Designing a minibinder against a thioesterase-like domain

The target is a fluoroacetyl-CoA-specific thioesterase-like domain-containing protein from Eubacteriales.

Target sequence: MEPGMTHTMSMTVEPQMTASSMKSGALAVFATPIMIAMMENVCMECVAPSLPEGQSTVGTLVNVTHEAPTPVGAEVRFSCTLREVDRRRLVFDVVAEDGMGVIGRGIHERFIVDSEKFEQKCRERGM

Starting binder: SKIVVYFNGGKRDSSATPEEVAEEFKKGNEVVIEAVPDDDEDPFEGLIKFMEFKRKFLEALAKS

Backbone model:
């Protein structure tokens, strides 16, 4: 795993992925929370093949924008670049684009964890 | 760890709720959400707090 690694994913905006279908607004455009989730997912998948079995990553920072609306039926491409590796801390540049250009961009950070240990800690929460 | 939120390039507000952060985001303000470790806190606790804050932030963005 080295800085400079990239990953790309694509999706088509479906009717259920809009602000209006999520009851968050009147507009039938690609919903911000889905864009942010996909930006995180592209970063996670970028490094997952490079991790030893039993390790995963969890998010620690979100600083992204949603700069343009995208209609149903349009394709959105998410891409990231691993900018920095500092022990277990990972820093990504992330971009979302449709056919008209950039619709969102920013920085995302993730932290490498032992999957079972982290899940155990999650289960102990609320004690 | 505690969750720290920055608005518009530097204002730190560790008391902001996920709903307040979502409202600032919808206004077009810059928002940074970060888990900041405390000196003697288990690092997993900060990660769990971030996951929960982010989930609520995204839920608030899904609402109007």
């Amino acid at each position: 795993m080295e800085p400079g690694m990239t990953h790309t994913m694509s999706m088509t905006v479906e009717p259920q992925m809009t602000a209006s279908s999520m009851k968050s607004g009147a507009l039938a455009v690609f919903a911000t929370p889905i864009m942010i989730a996909m930006m995180e997912n592209v970063c996670m998948e970028c490094v997952a093949p490079s991790l030893p079995e039993g390790q995963s990553t969890v998010g620690t920072l979100v600083n992204v924008t949603h700069e343009a609306p995208t209609p149903v039926g349009a394709e959105v491409r998410f891409s990231c670049t691993l900018r920095e590796v500092d022990r277990r801390r990972l820093v990504f540049d992330v971009v979302a684009e449709d056919g008209m250009g950039v619709i969102g961009r920013g920085i995302h950070e993730r932290f490498i964890v032992d999957s079972e240990k982290f899940e155990q800690k999650c289960r102990e929460r609320g004690m | 760890s505690k969750i720290v939120v920055y608005f518009n390039g530097g204002k730190r507000d560790s008391s902001a709720t996920p709903e307040e952060v979502a409202e600032e985001f919808k206004k077009g303000n810059e928002v940074v959400i970060e888990a900041v470790p405390d000196d003697d806190e288990d690092p997993f606790e900060g990660l769990i707090k971030f996951m929960e804050f982010k989930r609520k932030f995204l839920e608030a963005l899904a609402k109007s």

All structures and binding outcomes here are computer predictions, not measurements.

Does Glu34Lys hurt the binder's predicted binding? No, it helps, and this variant becomes the baseline. On the binder's second strand, either side chain rests against the target's Leu61. The swap may relieve repulsion from the target's Glu109, although lysine meets a like charge of its own in Arg89.

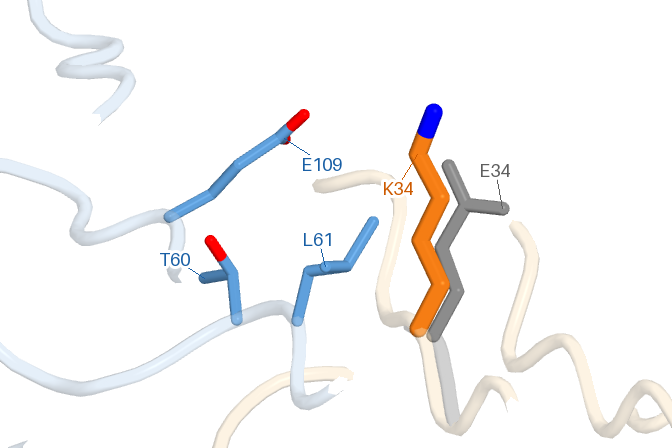
Glu34Lys near the target's Thr60, Leu61 and Glu109, with the old side chain gray, the new one orange and target residues blue. Only one of the repeated predictions is pictured each time, with dashes for its possible hydrogen bonds; a bond that most other predictions lack is treated as absent in the text.

Does Lys54His favour or disfavour binding? It is predicted to disfavour it, so the baseline stays. In the binder's second helix, histidine trades a salt bridge with the target's Glu40 for a hydrogen bond and adds contact with Val62. Losing the charge pair may matter, but hydrogen bonds to the target's Asn63 and Ser24 also disappear.

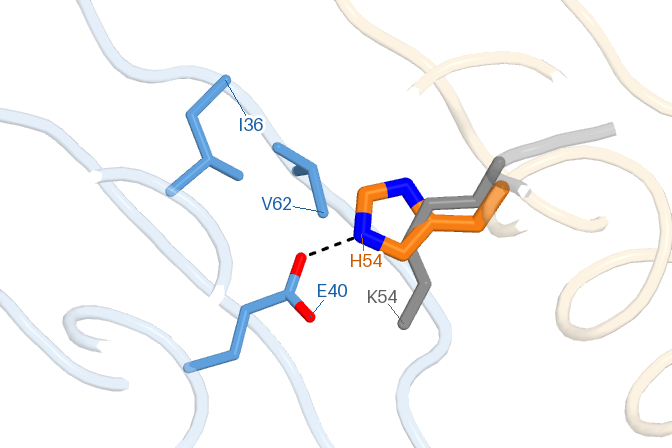
Lys54His with the target's Ile36, Glu40 and Val62.

What do Glu30Lys, Ile33Phe and Ala62Arg together do to affinity? They lower predicted affinity sharply, leaving no reliable bound structure. The original residues hydrogen-bond to the target's Asn63, Val62 and Ser24, respectively. Bulkier replacements might disturb these bonds, but no single swap can be blamed.

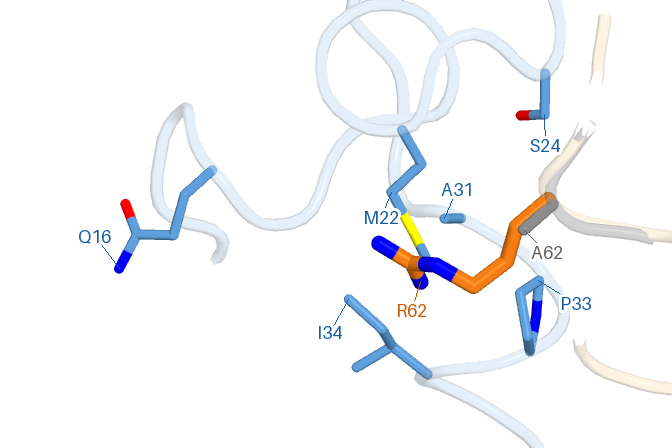
Ala62Arg, overlaid on the earlier pose, near the target's Met22, Ser24 and Pro33.

How does Phe25Tyr fare against the baseline? About equally in the prediction, and it is not kept. In the binder's first helix, phenylalanine nestles against the target's Thr32, Ile36, Thr65 and His66. Tyrosine retains Thr32 and hydrogen-bonds to the backbone of Val64 and His66, perhaps offsetting the lost packing.

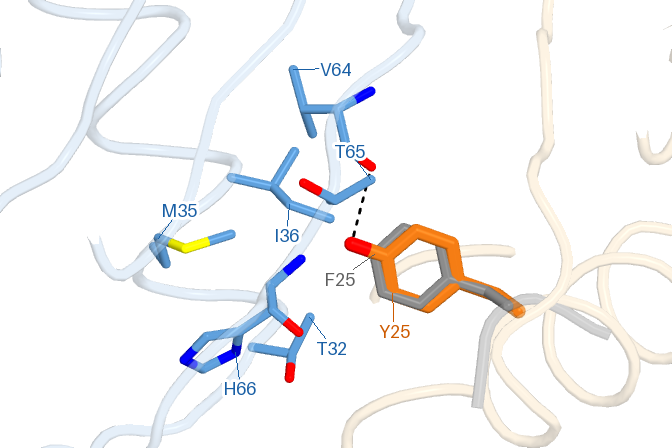
Phe25Tyr with the target's Thr32, Ile36, Val64, Thr65 and His66.

Do Glu30Asp, Ile33Thr and Ala35Ile hurt binding? Yes, predicted binding falls steeply, and the model cannot place the binder with confidence. In the baseline, Glu30 bonds to the target's Asn63, while Ile33 and Ala35 pair backbone to backbone with its Val62 and Thr60. The combination may upset this strand pairing.

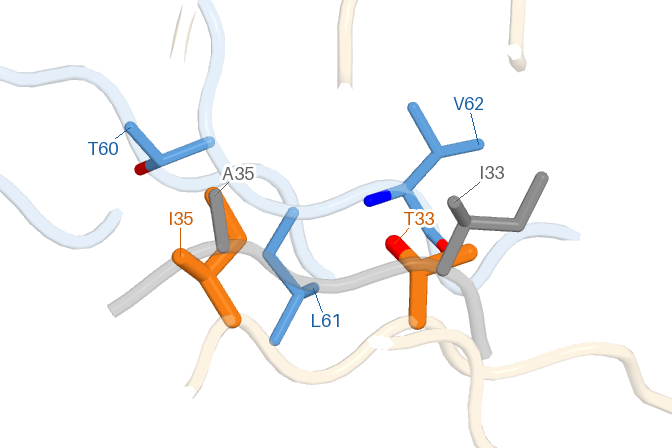
Ile33Thr and Ala35Ile, overlaid on the earlier pose, beside the target's Thr60, Leu61 and Val62.

Does Ala35Leu favour or disfavour binding? It strongly favours predicted binding and becomes the baseline. Leucine preserves the backbone hydrogen bond to the target's Thr60 and also lies against that residue. Its longer nonpolar side chain probably covers surface that alanine cannot reach.

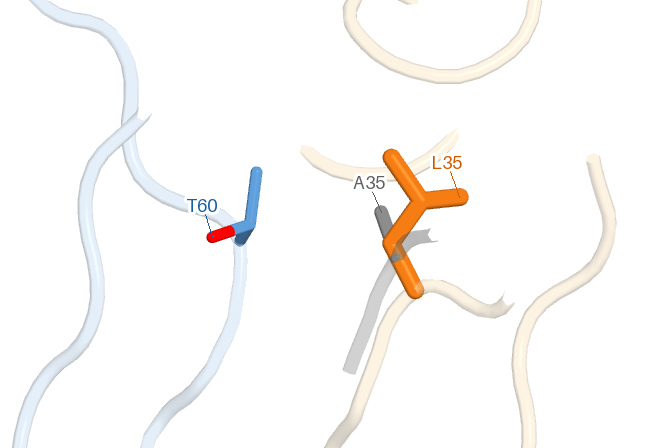
Ala35Leu beside the target's Thr60.

What does Glu45Asp do to affinity? It leaves predicted affinity about unchanged and is not adopted. Glutamate in the binder's second helix forms a salt bridge with the target's Arg125, whereas the shorter aspartate makes no lasting contact. That bridge seems to contribute little.

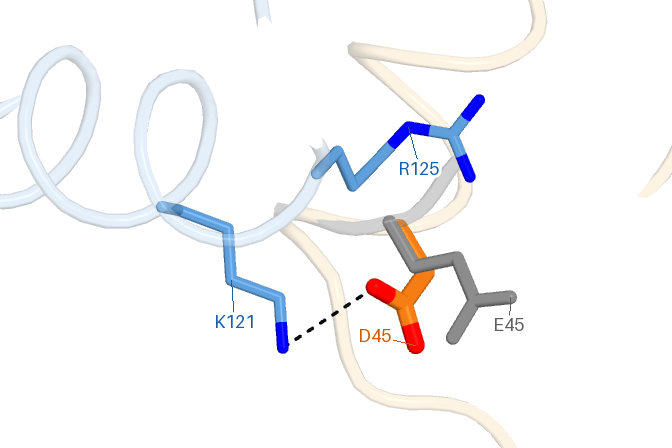
Glu45Asp near the target's Lys121 and Arg125.

How does Ile33Val compare with the baseline? It is predicted to fare far worse. The backbone bond to the target's Val62 survives, but the binder's Val31 loses its bond to Asn63. The smaller side chain may support the strand less well, though the contacts hardly explain so large a drop.

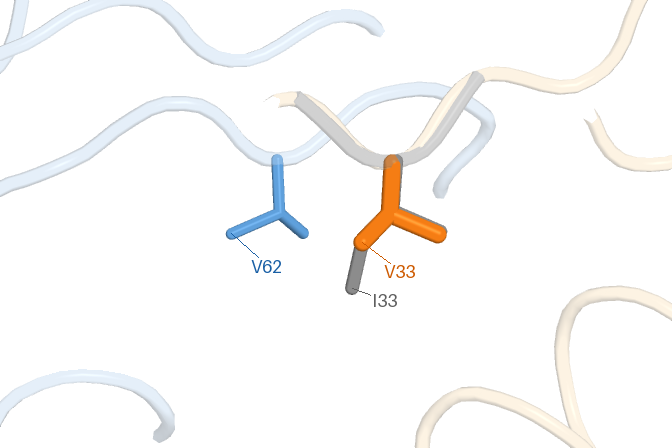
Ile33Val beside the target's Val62.

Do Asp39Glu, Phe44Asp and Lys54His hurt binding? No, together they improve predicted binding, and all are carried forward. Binder loop position 39 has no stable target contact either way. In the second helix, Asp44 gives up phenylalanine's packing on the target's Val113 and Lys117 but retains Phe118 and Lys121; its negative charge may suit the nearby lysines. His54 again touches the target's Glu40 and Val62. Since that swap hurt on its own earlier, either its companions outweigh it or its effect depends on context.

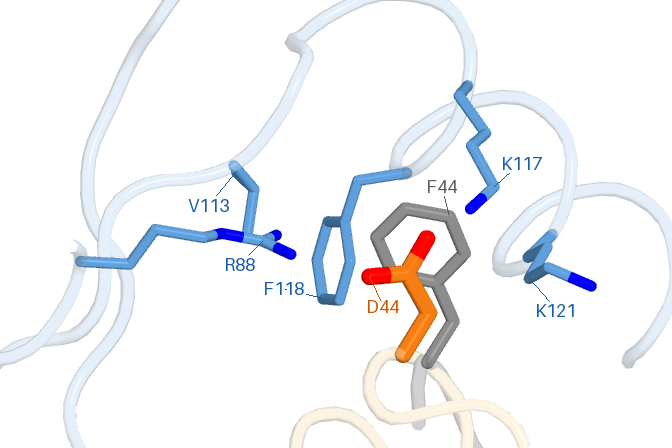
Phe44Asp with the target's Val113, Lys117, Phe118 and Lys121.

Does Pro37Ile favour or disfavour binding? Neither, by the prediction, so the baseline stands. This loop proline makes no steady contact in the baseline, while isoleucine reaches the target's Phe111, as does the binder's Pro43. Meanwhile the binder's Phe50 loses contact with the target's Val62, so gains and losses may cancel.

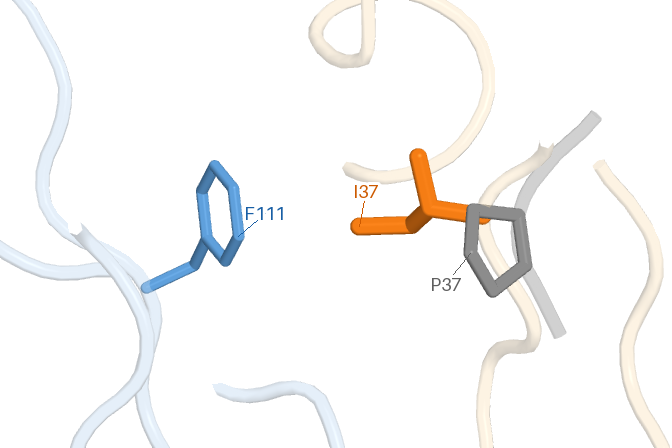
Pro37Ile beside the target's Phe111.

What do Val31Ser, Lys34Ala and Lys63Ser do to affinity? Predicted affinity drops heavily, and no dependable pose emerges. In the baseline, Val31 makes a backbone bond to the target's Asn63, Lys34 rests on its Leu61, and Lys63 only grazes its Lys23 and Ser24. Serine and alanine favour strands less than valine does, so the binder's second strand is a plausible weak point.

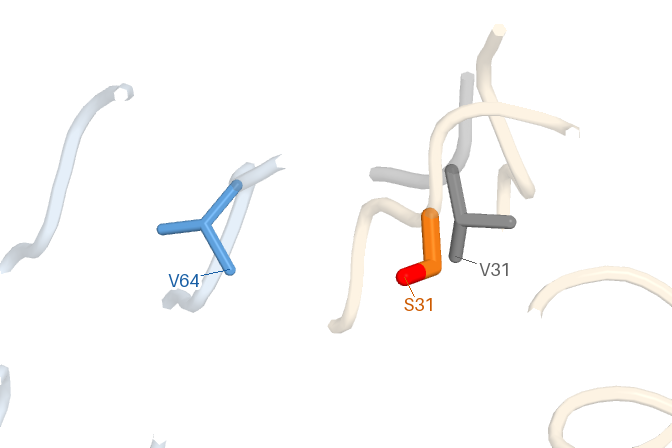
Val31Ser near the target's Val64.

How does a variant with Arg12Pro, Ser14Thr, Ile33Leu and Pro37Ile fare? Better in the prediction, and it becomes the baseline. Binder loop positions 12 and 14 have no steady target contact before or after. Leu33 maintains the backbone bond to the target's Val62, and Ile37 again meets Phe111. Pro37Ile alone was neutral, so the other swaps probably contribute, but the contacts do not reveal how.

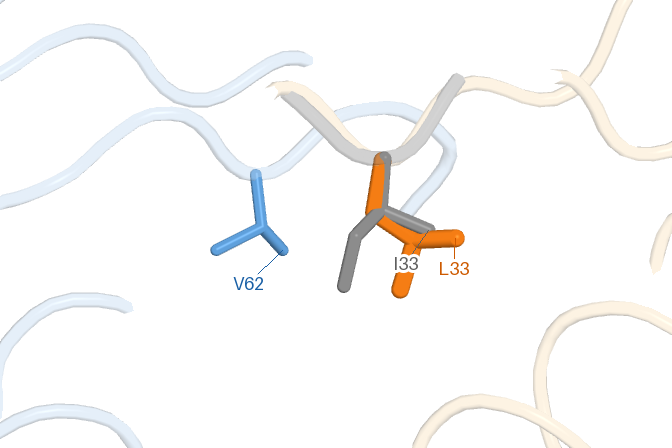
Ile33Leu beside the target's Val62.

Does Val31Ala hurt binding? Yes, predicted binding weakens, and valine stays. Alanine loses the backbone bond to the target's Asn63 and merely brushes Val62 and Asn63. Valine's branched side chain may help hold the strand in shape for that bond.

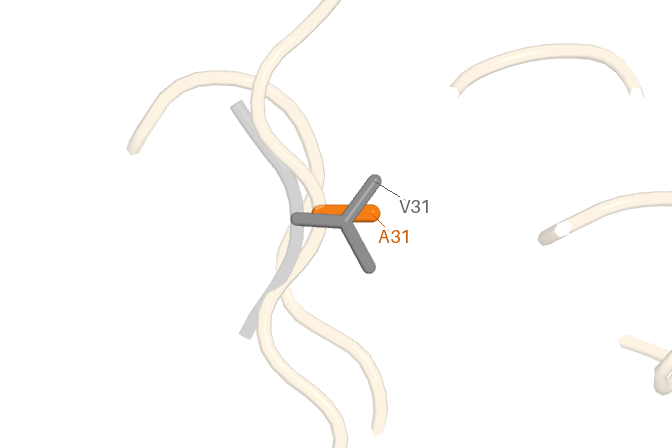
Val31Ala, with no target residue close enough to be drawn.

Do Leu35His, Asp42Leu, Leu47Phe and Phe50Leu favour or disfavour binding? They strongly disfavour predicted binding. His35 keeps its backbone bond to the target's Thr60 but loses the packing. In the binder's loop, Leu42 exchanges salt bridges with the target's Lys117 and Lys121 for contact with Phe111 and Phe118. In the second helix, Phe47 shifts from the target's Phe111 to Thr60, and Leu50 loses Gly59. The new nonpolar contacts apparently cannot repay these losses.

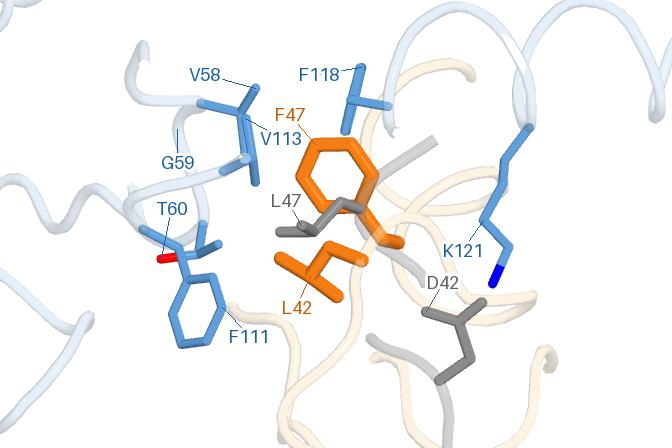
Leu47Phe and Asp42Leu with the target's Val58, Thr60, Phe111, Phe118 and Lys121.

What do Val31Gln, Glu45Tyr, Ile48Trp and Glu52Leu do to affinity? They greatly reduce predicted affinity, and the pose becomes uncertain. In the baseline's second helix, Ile48 fits among the target's Phe118, Lys121, Cys122, Arg125 and Met127, Glu52 touches Met127, and Glu45 has no steady partner. Tryptophan may be too large here, though replacing the strand's Val31 could also be responsible.

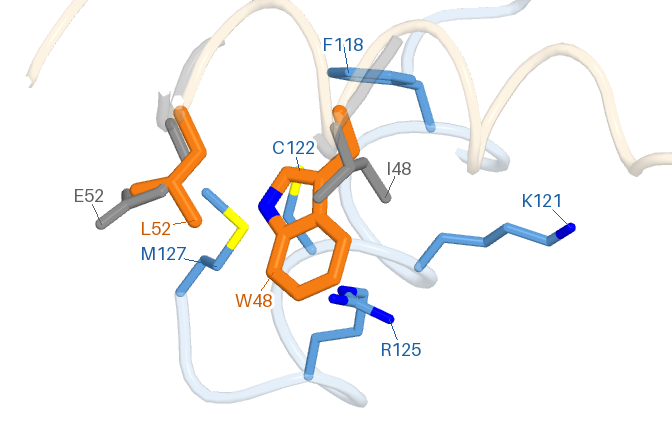
Ile48Trp and Glu52Leu, overlaid on the earlier pose, near the target's Phe118, Cys122, Arg125 and Met127.

How does a variant with Glu30Asp, Leu35Met, Ile37Val and Ala62Ser fare? Far worse, the model predicts. Asp30 loses a faint contact with the target's Asn63, Met35 and Val37 keep their partners, and Ser62 adds a backbone bond to the target's Ser24. Elsewhere, the binder's Val31 loses its bond to Asn63 and its Phe25 leaves the target's Ile36 and Thr65. These modest swaps may collectively shift the fit.

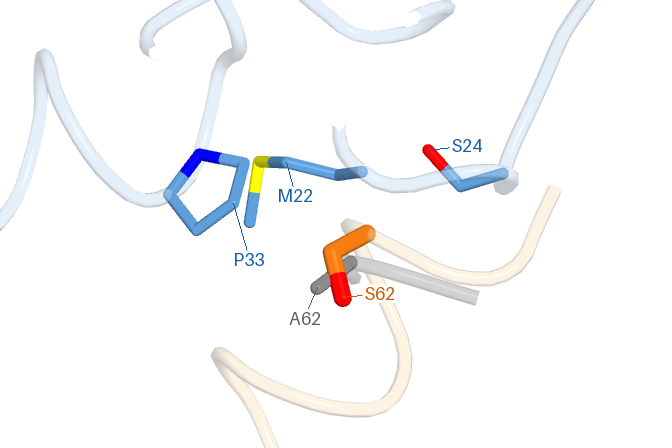
Ala62Ser with the target's Met22, Ser24 and Pro33.

Do Leu35Glu, Ile48Leu, Leu61Ala and Ser64Gln hurt binding? Yes, predicted binding suffers badly, with no trustworthy pose. In the baseline, these binder positions touch the target's Thr60, the patch around Phe118, Pro33 and Ser24, respectively. Adding charge at 35 and trimming the side chain at 61 could both cost nonpolar packing, but their effects cannot be separated.

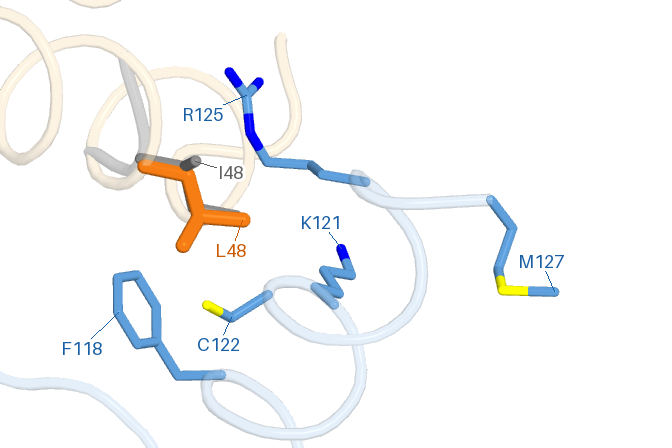
Ile48Leu near the target's Phe118, Lys121, Cys122, Arg125 and Met127.

The best design carries Arg12Pro, Ser14Thr, Ile33Leu, Glu34Lys, Ala35Leu, Pro37Ile, Asp39Glu, Phe44Asp and Lys54His. It is predicted to bind far better than the start, with a confidently modelled interface.

Final binder: SKIVVYFNGGKPDTSATPEEVAEEFKKGNEVVLKLVIDEDEDPDEGLIKFMEFHRKFLEALAKS

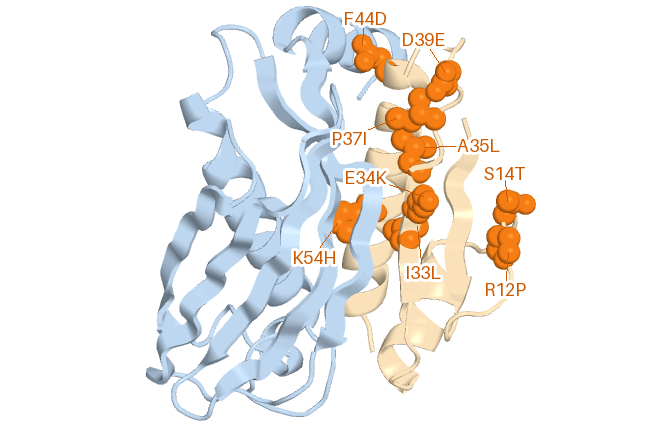
The final complex, with the target pale blue, the binder pale orange and side chains that differ from the start shown as orange spheres.

The predictions favour a binder whose second strand pairs with the target's strand from Thr60 to Asn63. On the binder, that means valine at 31, leucine or isoleucine at 33, lysine rather than glutamate at 34 and, most clearly, leucine at 35 against the target's Thr60.

The favoured design also lays nonpolar side chains along its second helix: Leu47, Ile48 and Met51 around the target's Phe118, Phe50 on Gly59 and Thr60, and Phe57, Leu58 and Leu61 over Pro33 and Ile36. The binder's acidic Asp42 and Asp44 face the target's Lys117 and Lys121, His54 hydrogen-bonds to Glu40, and an aromatic ring at 25 sits by Thr32. Many of these choices were never tested singly, so their individual worth is less certain.

Avoid shrinking the binder's side chains at 31 and 33, and be wary of combined swaps that loosen the strand pairing. Extra contacts alone do not ensure better predicted binding.